Minibinder variants against a putative restriction endonuclease domain-containing protein from Actinomycetes

Target sequence: MTANAGRDHLVSLDEWDAMPEDKNLELVDGVLHLVSAALPPHRKAQNRLAHWFDEQLPDGLTAYADVDVVLDASSRPTVRKPDVVVVSVEAARRAPKRFAAADVLLAVEIVSPGSERVDRVTKPTQYAKAGIAHYWLVELDEPVSLTTFELVDGVYKLAEDGTGEVKLSKPAPLVIDLDRLTALR

Starting binder sequence: SEKEQEEEELRLKEEQLAQQEAFQEEFKEEHKKTGSEYIKKKYKMFIKSAKEGIEDLREEIAEVRRKLAAL

This is the structural model for those sequences.
Amino acid sequence: MTANAGRDHLVSLDEWDAMPEDKNLELVDGVLHLVSAALPPHRKAQNRLAHWFDEQLPDGLTAYADVDVVLDASSRPTVRKPDVVVVSVEAARRAPKRFAAADVLLAVEIVSPGSERVDRVTKPTQYAKAGIAHYWLVELDEPVSLTTFELVDGVYKLAEDGTGEVKLSKPAPLVIDLDRLTALR
Amino acid sequence: SEKEQEEEELRLKEEQLAQQEAFQEEFKEEHKKTGSEYIKKKYKMFIKSAKEGIEDLREEIAEVRRKLAAL
């Protein structure tokens, strides 16, 4: 379910930047959308994935949950809040309020019930247009699965698709145990 | 102006449509290549989701074009 603030009120990036931090909002083509609260399995998967990135990413890369990423800075801006992002430590040291898409190496979305089309289609096309090199989609319906995409000539191409333990070389060497992503311990 | 705003809206939606069509085509090509029934089912989910988004965008584009024709 997506909340829509209406098309007759457009929000500029300057107006977005003036809003309080920690907002449960995204901006799509200048229109504010409420971000629905994630359910506990989604939150668990998000936390664990960010933790595994912290353990496994090479020096020079770091991960964040729930940071804002500007995909389009035009007069009709788009600002998304991916579940997890991987950025360079150099970009992170600037401590930005929001990352530019050029600073994001990987965006990860974990599918929530009711958001399947947005996560499967809308967001990846927006991330690809913004030039983000890698996109991961995690689906929590059993078996828990990971689909990865790599940007090639402006379009995401499927790179990996897996269940169970997945070993990846891009964007960095990573081992993801999908069966444990939502484990309580 | 209102006309300029709707012209920009049309441009943005046409770009979105082209991107979703290209994304869907990628999954259609990969669906043909895989022998795994699990992976084929997963690709069909992506293809279906993209079809729904493309249909919605086409309706939105038609609405913007009708508004432009009235301006």

All structures and outcomes here were computational predictions, and none was measured in an experiment.

Trial 1. With L to I at position 12 and E to A at position 30 in place, the binder was predicted to bind about as well as the starting design. Both positions lay in its first helix. I12 lost the packing against target R76, and A30 only grazed target L158, where the glutamate had rested. Neither contact seemed essential, and the starting design remained the current lead.

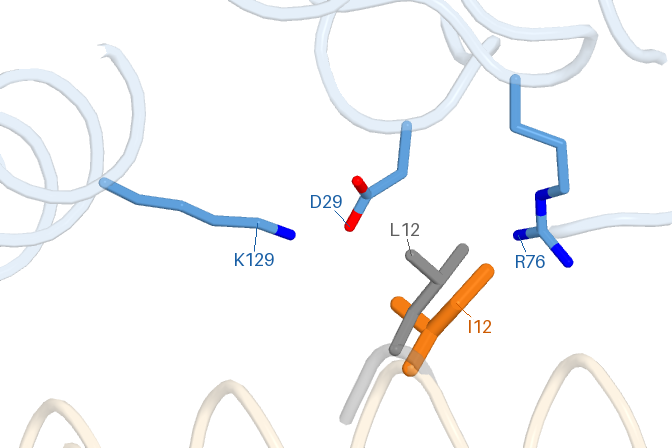
L to I at position 12 with target D29, R76 and K129, showing the old side chain in gray, the new in orange and target residues in blue. Each close-up shows one of several predicted models, with close polar atoms joined by dashes; the discussion ignores those that don't recur across predictions.

Trial 2. For Q to N at position 20, in the first helix, the model expected binding to fall. Glutamine had lain against target V121 and T125, whereas asparagine reached only V121, and binder A22 lost target V155. The T125 contact had also vanished harmlessly in trial 1, so the shorter side chain may have cost something else. The mutation was dropped.

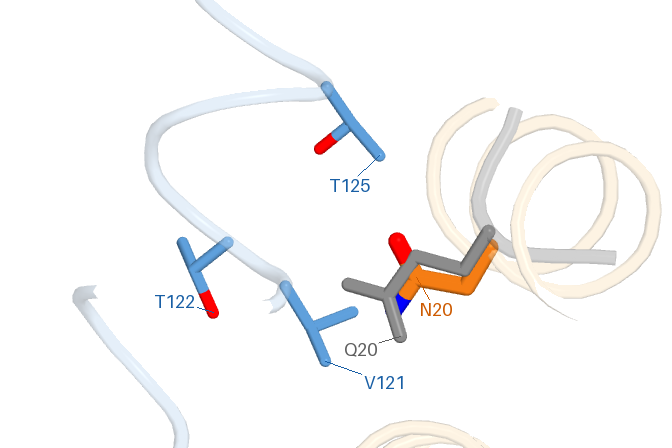
Q to N at position 20, with target V121, T122 and T125.

Trial 3. Relative to the current lead, Y to H at position 38 did little to the predicted association. Either ring at this second-helix position sat against target P143 and T163, suggesting that the smaller one sufficed. Tyrosine stayed.

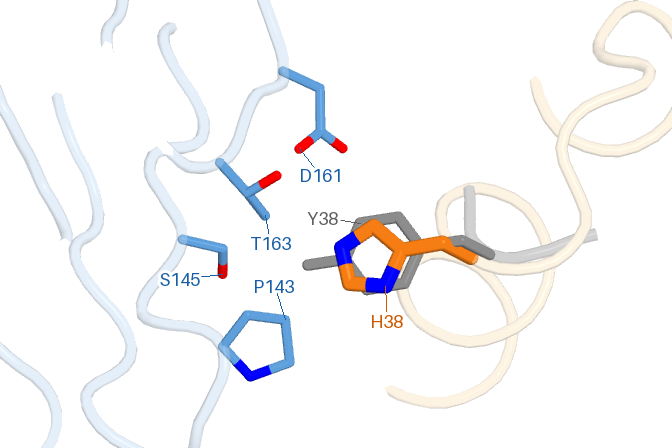
Y to H at position 38, with target P143, S145, D161 and T163.

Trial 4. Relative to the current lead, K to Y at position 42 made the predicted interaction far weaker. From the second helix, lysine had formed hydrogen bonds to target S145 and T147 and a salt bridge to D161. The variant could not be placed reliably, so its contacts were unknown. A bulky, neutral ring probably suited this polar, acidic patch poorly, and lysine was retained.

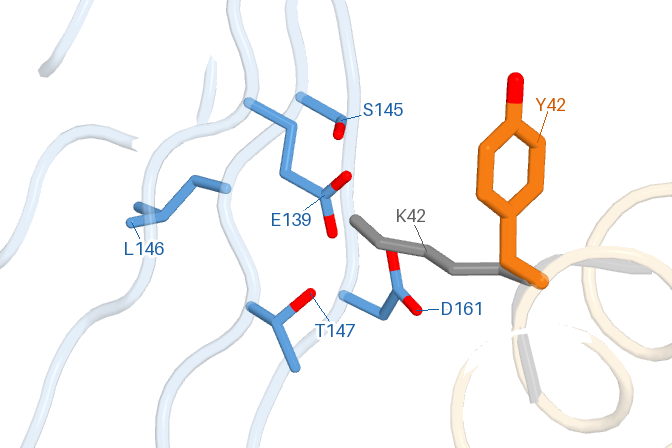
K to Y at position 42, laid onto the earlier design's pose, with target E139, S145, T147 and D161.

Trial 5. For E to D at position 26, the computed binding outlook was negative. This first-helix glutamate had packed against target K157 and formed a salt bridge with it, while aspartate only brushed K157 and V155. Binder Q20, A22 and F23 also lost some packing. Since the charge was unchanged, shorter reach was the likely cause. The mutation was discarded.

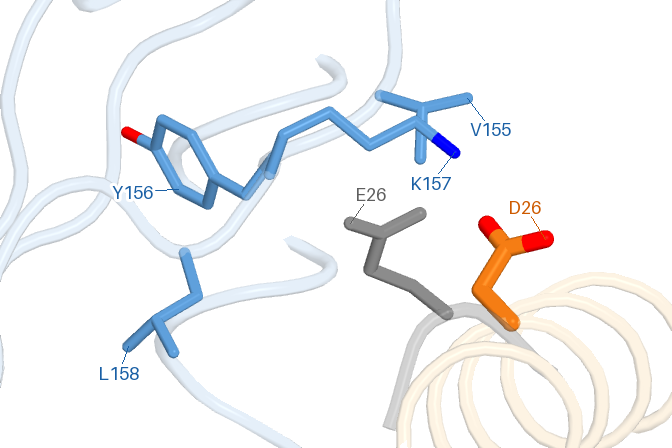
E to D at position 26, with target V155, Y156, K157 and L158.

Trial 6. The model indicated that Q to E at position 20 strengthened the interface. Glutamate kept the packing against target V121 but not T125. Binder Q16 moved its hydrogen bond from target D29 to T125, and binder L12 settled against D29. A carboxylate with glutamine's reach may have suited this arginine-rich target helix, or the rearranged neighbours may have helped. This variant became the current lead.

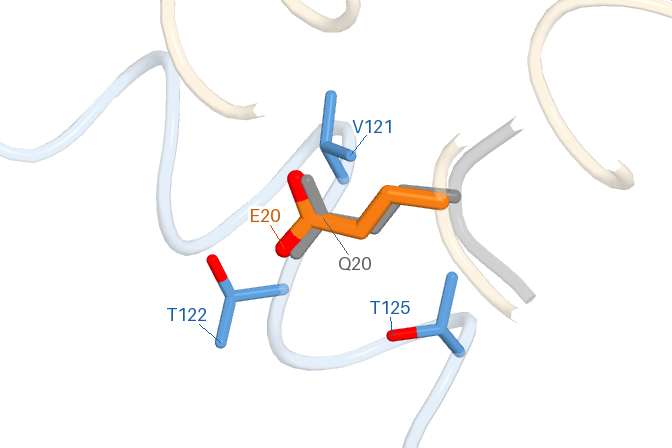
Q to E at position 20, with target V121, T122 and T125.

Trial 7. With G to S at position 53 in place, the binder was predicted to bind better. Glycine had scarcely reached target R117, whereas serine nestled against R117 and V121. Adding a side chain plausibly filled a gap, and replacing flexible glycine may also have steadied the second helix. S53 was carried forward alongside E20.

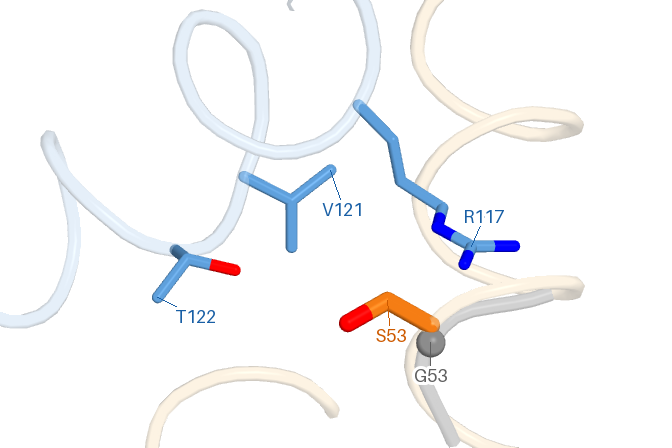
G to S at position 53, with target R117, V121 and T122.

Trial 8. For K to A at position 42, the model expected binding to fall. Alanine still touched target D161 but lost the salt bridge and the hydrogen bonds to target S145 and T147, while contacts elsewhere came and went. With both a small and a large replacement faring worse, lysine's charged tip appeared important, and it stayed.

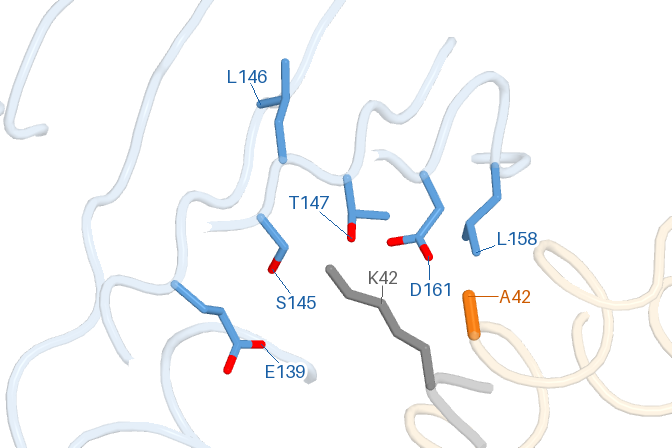
K to A at position 42, with target S145, T147, L158 and D161.

Trial 9. Relative to the current lead, E to K at position 6 left the predicted association about the same. In the lead, this glutamate near the binder's N terminus only skimmed target R7, and lysine found no lasting partner. Binder E9 lost its salt bridge to R7 but gained packing against target R76. This end seemed tolerant of a charge reversal, and E6 remained.

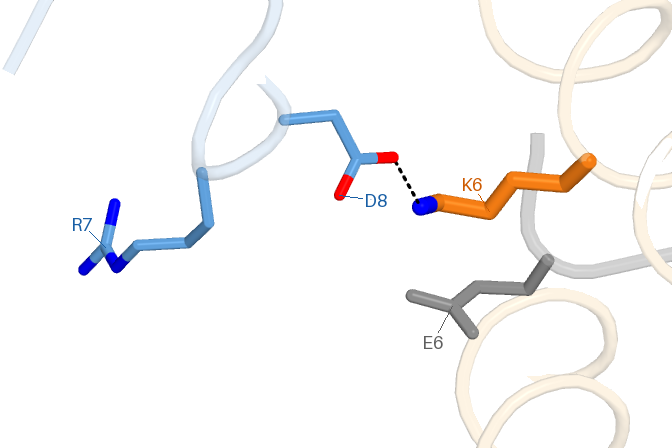
E to K at position 6, with target R7 and D8.

Trial 10. Relative to the current lead, S to Q at position 53 made the modelled interaction neither clearly stronger nor weaker. Glutamine kept the packing against target R117 and V121 and added hydrogen bonds to R117 and T122. Binder E20 also bonded to T122, while binder Q16 lost its bond to target T125. The new bonds may merely have replaced bonds to water. Serine was kept.

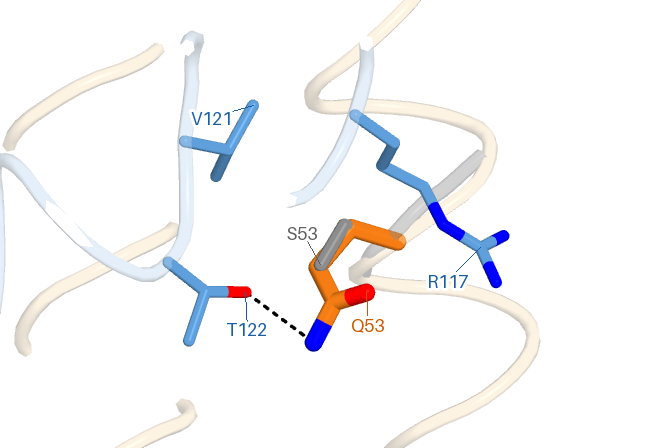
S to Q at position 53, with target R117, V121 and T122.

Trial 11. For A to L at position 22 with D to L at position 56, the computed binding outlook was neutral. A22, in the first helix, had been marginally in reach of target V155, and leucine held no contact there. In the second helix, L56 traded a salt bridge with target R117 for packing against it, perhaps an even exchange. Neither mutation was adopted.

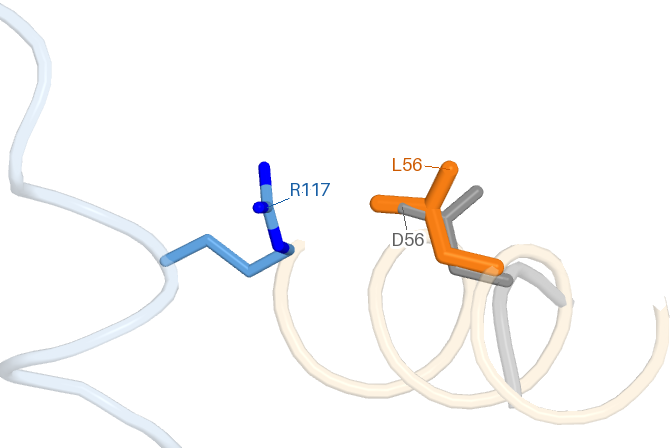
D to L at position 56, with target R117.

Trial 12. According to the model, Q to N at position 19 with E to Y at position 26 strengthened the interface. N19, in the first helix, lay against target T125 as glutamine had. Y26 kept the packing against target K157, extended it to L158 and hydrogen-bonded to the L158 backbone. Binder E20 gained a hydrogen bond to target T122 and binder E30 met L158, while binder S53 lost target V121. The tyrosine contacts offered a plausible explanation, but neither mutation was tested alone. Both entered the current lead.

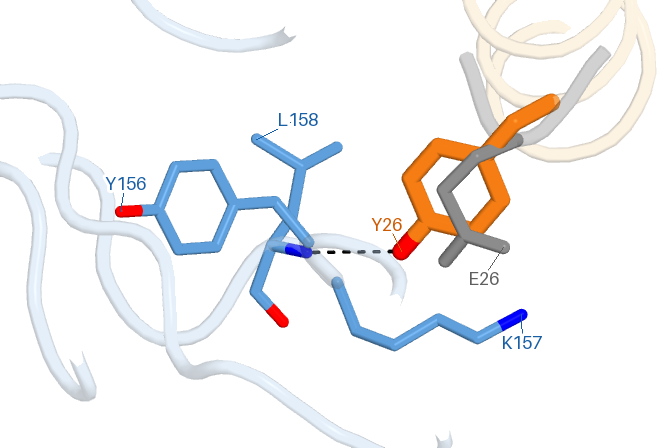
E to Y at position 26, with target Y156, K157 and L158.

Trial 13. With E to N at position 8 in place, the binder was expected to bind about the same. Glutamate, early in the first helix, had leaned on target R76, which the shorter asparagine hardly reached. That contact apparently contributed little, and the lead was unchanged.

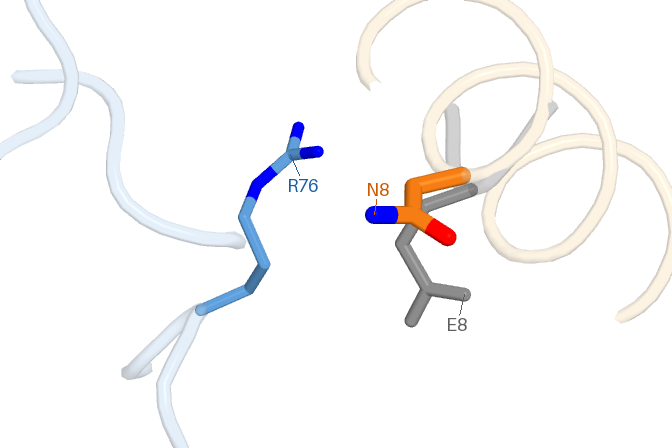
E to N at position 8, with target R76.

Trial 14. For Y to V at position 26 with S to E at position 49, the model expected binding to fall. Valine still met target K157 but lost both the packing and the backbone bond at L158. In the second helix, E49 stayed against target R117 and R120, replacing serine's hydrogen bond to R120 with a salt bridge. Binder E20 and Y38 lost target T122 and T163, respectively. Lost reach at 26 or crowding at 49 could have been responsible, and both mutations were dropped.

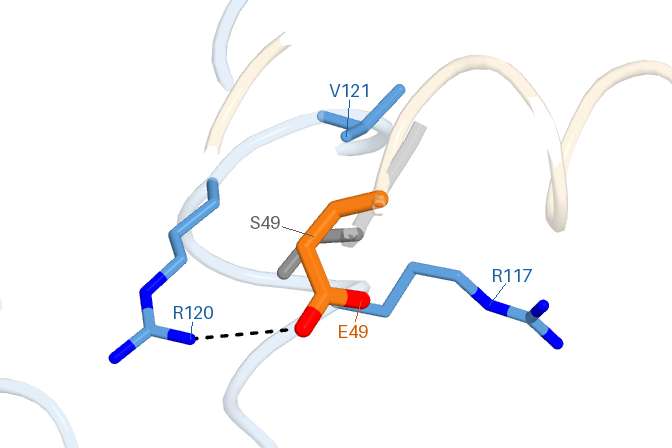
S to E at position 49, with target R117, R120 and V121.

Trial 15. Relative to the current lead, E to A at position 52 did not appreciably alter the predicted association. Alanine, in the second helix, preserved the packing against target R117 without the salt bridge. That bridge seemed dispensable, perhaps because binder D56 could also pair with R117. E52 remained.

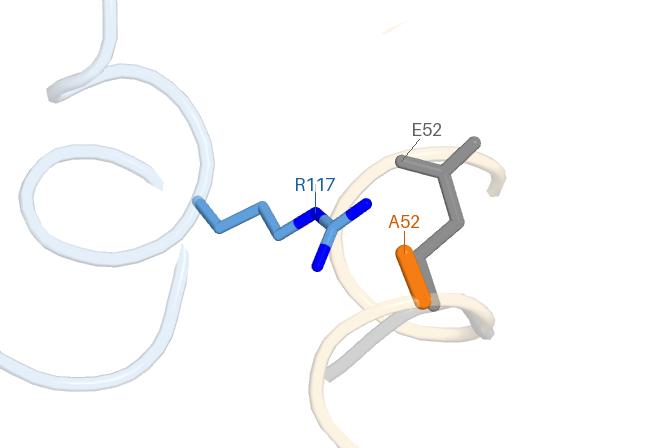
E to A at position 52, with target R117.

Trial 16. Relative to the current lead, F to M at position 27 with F to D at position 46 made the predicted interaction far weaker. From the first helix, F27 had covered target F149 and L158, and from the second, F46 had covered target R120, L137, T147 and F149. No dependable arrangement emerged for the variant. Putting a charge into this largely hydrophobic patch was probably costly, although that could not be separated from the loss of either ring. Both phenylalanines stayed.

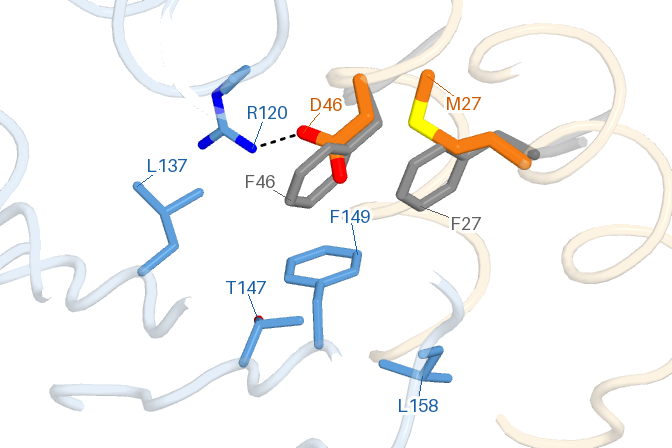
F to D at position 46 and F to M at position 27, with target R120, L137, T147, F149 and L158.

Trial 17. For E to D at position 52, the computed binding outlook was neutral. Like alanine, aspartate rested against target R117 without forming glutamate's salt bridge, again suggesting a permissive position. The mutation was not carried forward.

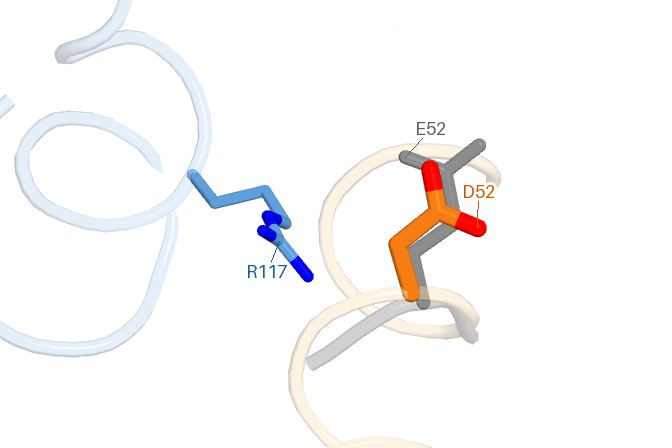
E to D at position 52, with target R117.

The best design came from trial 12 and was predicted to bind far better than the start, with a confidently modelled interface. It carried Q to N at position 19, Q to E at position 20, E to Y at position 26 and G to S at position 53.

Final binder sequence: SEKEQEEEELRLKEEQLANEEAFQEYFKEEHKKTGSEYIKKKYKMFIKSAKESIEDLREEIAEVRRKLAAL

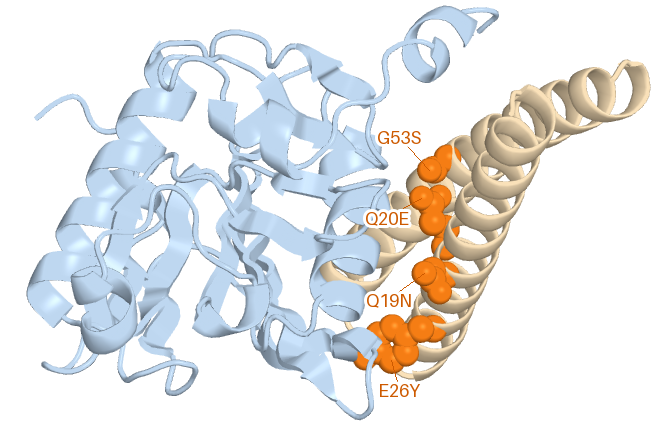
The final complex, with the target in pale blue, the binder in pale orange and side chains that differ from the start as orange spheres.

Overall, the predictions favored an aromatic centre, with binder F27 and F46 over target L137, F149 and L158. Binder F23 lay alongside, reaching target V121 and P124, but was never varied. They also favored lysine at binder position 42, facing target T147 and D161, and glutamate at 20, beside target V121 and T122. Serine or glutamine was preferable to glycine at 53. Tyrosine at 26, tested together with N19, appeared to suit target K157 and L158.

Binder positions 6, 8, 12, 22, 30, 38, 52 and 56 tolerated the replacements tried, and extra polar bonds did not reliably improve predicted binding. The changes to avoid were shortening to N20 or D26, replacing K42, and the pairs V26 with E49 and M27 with D46.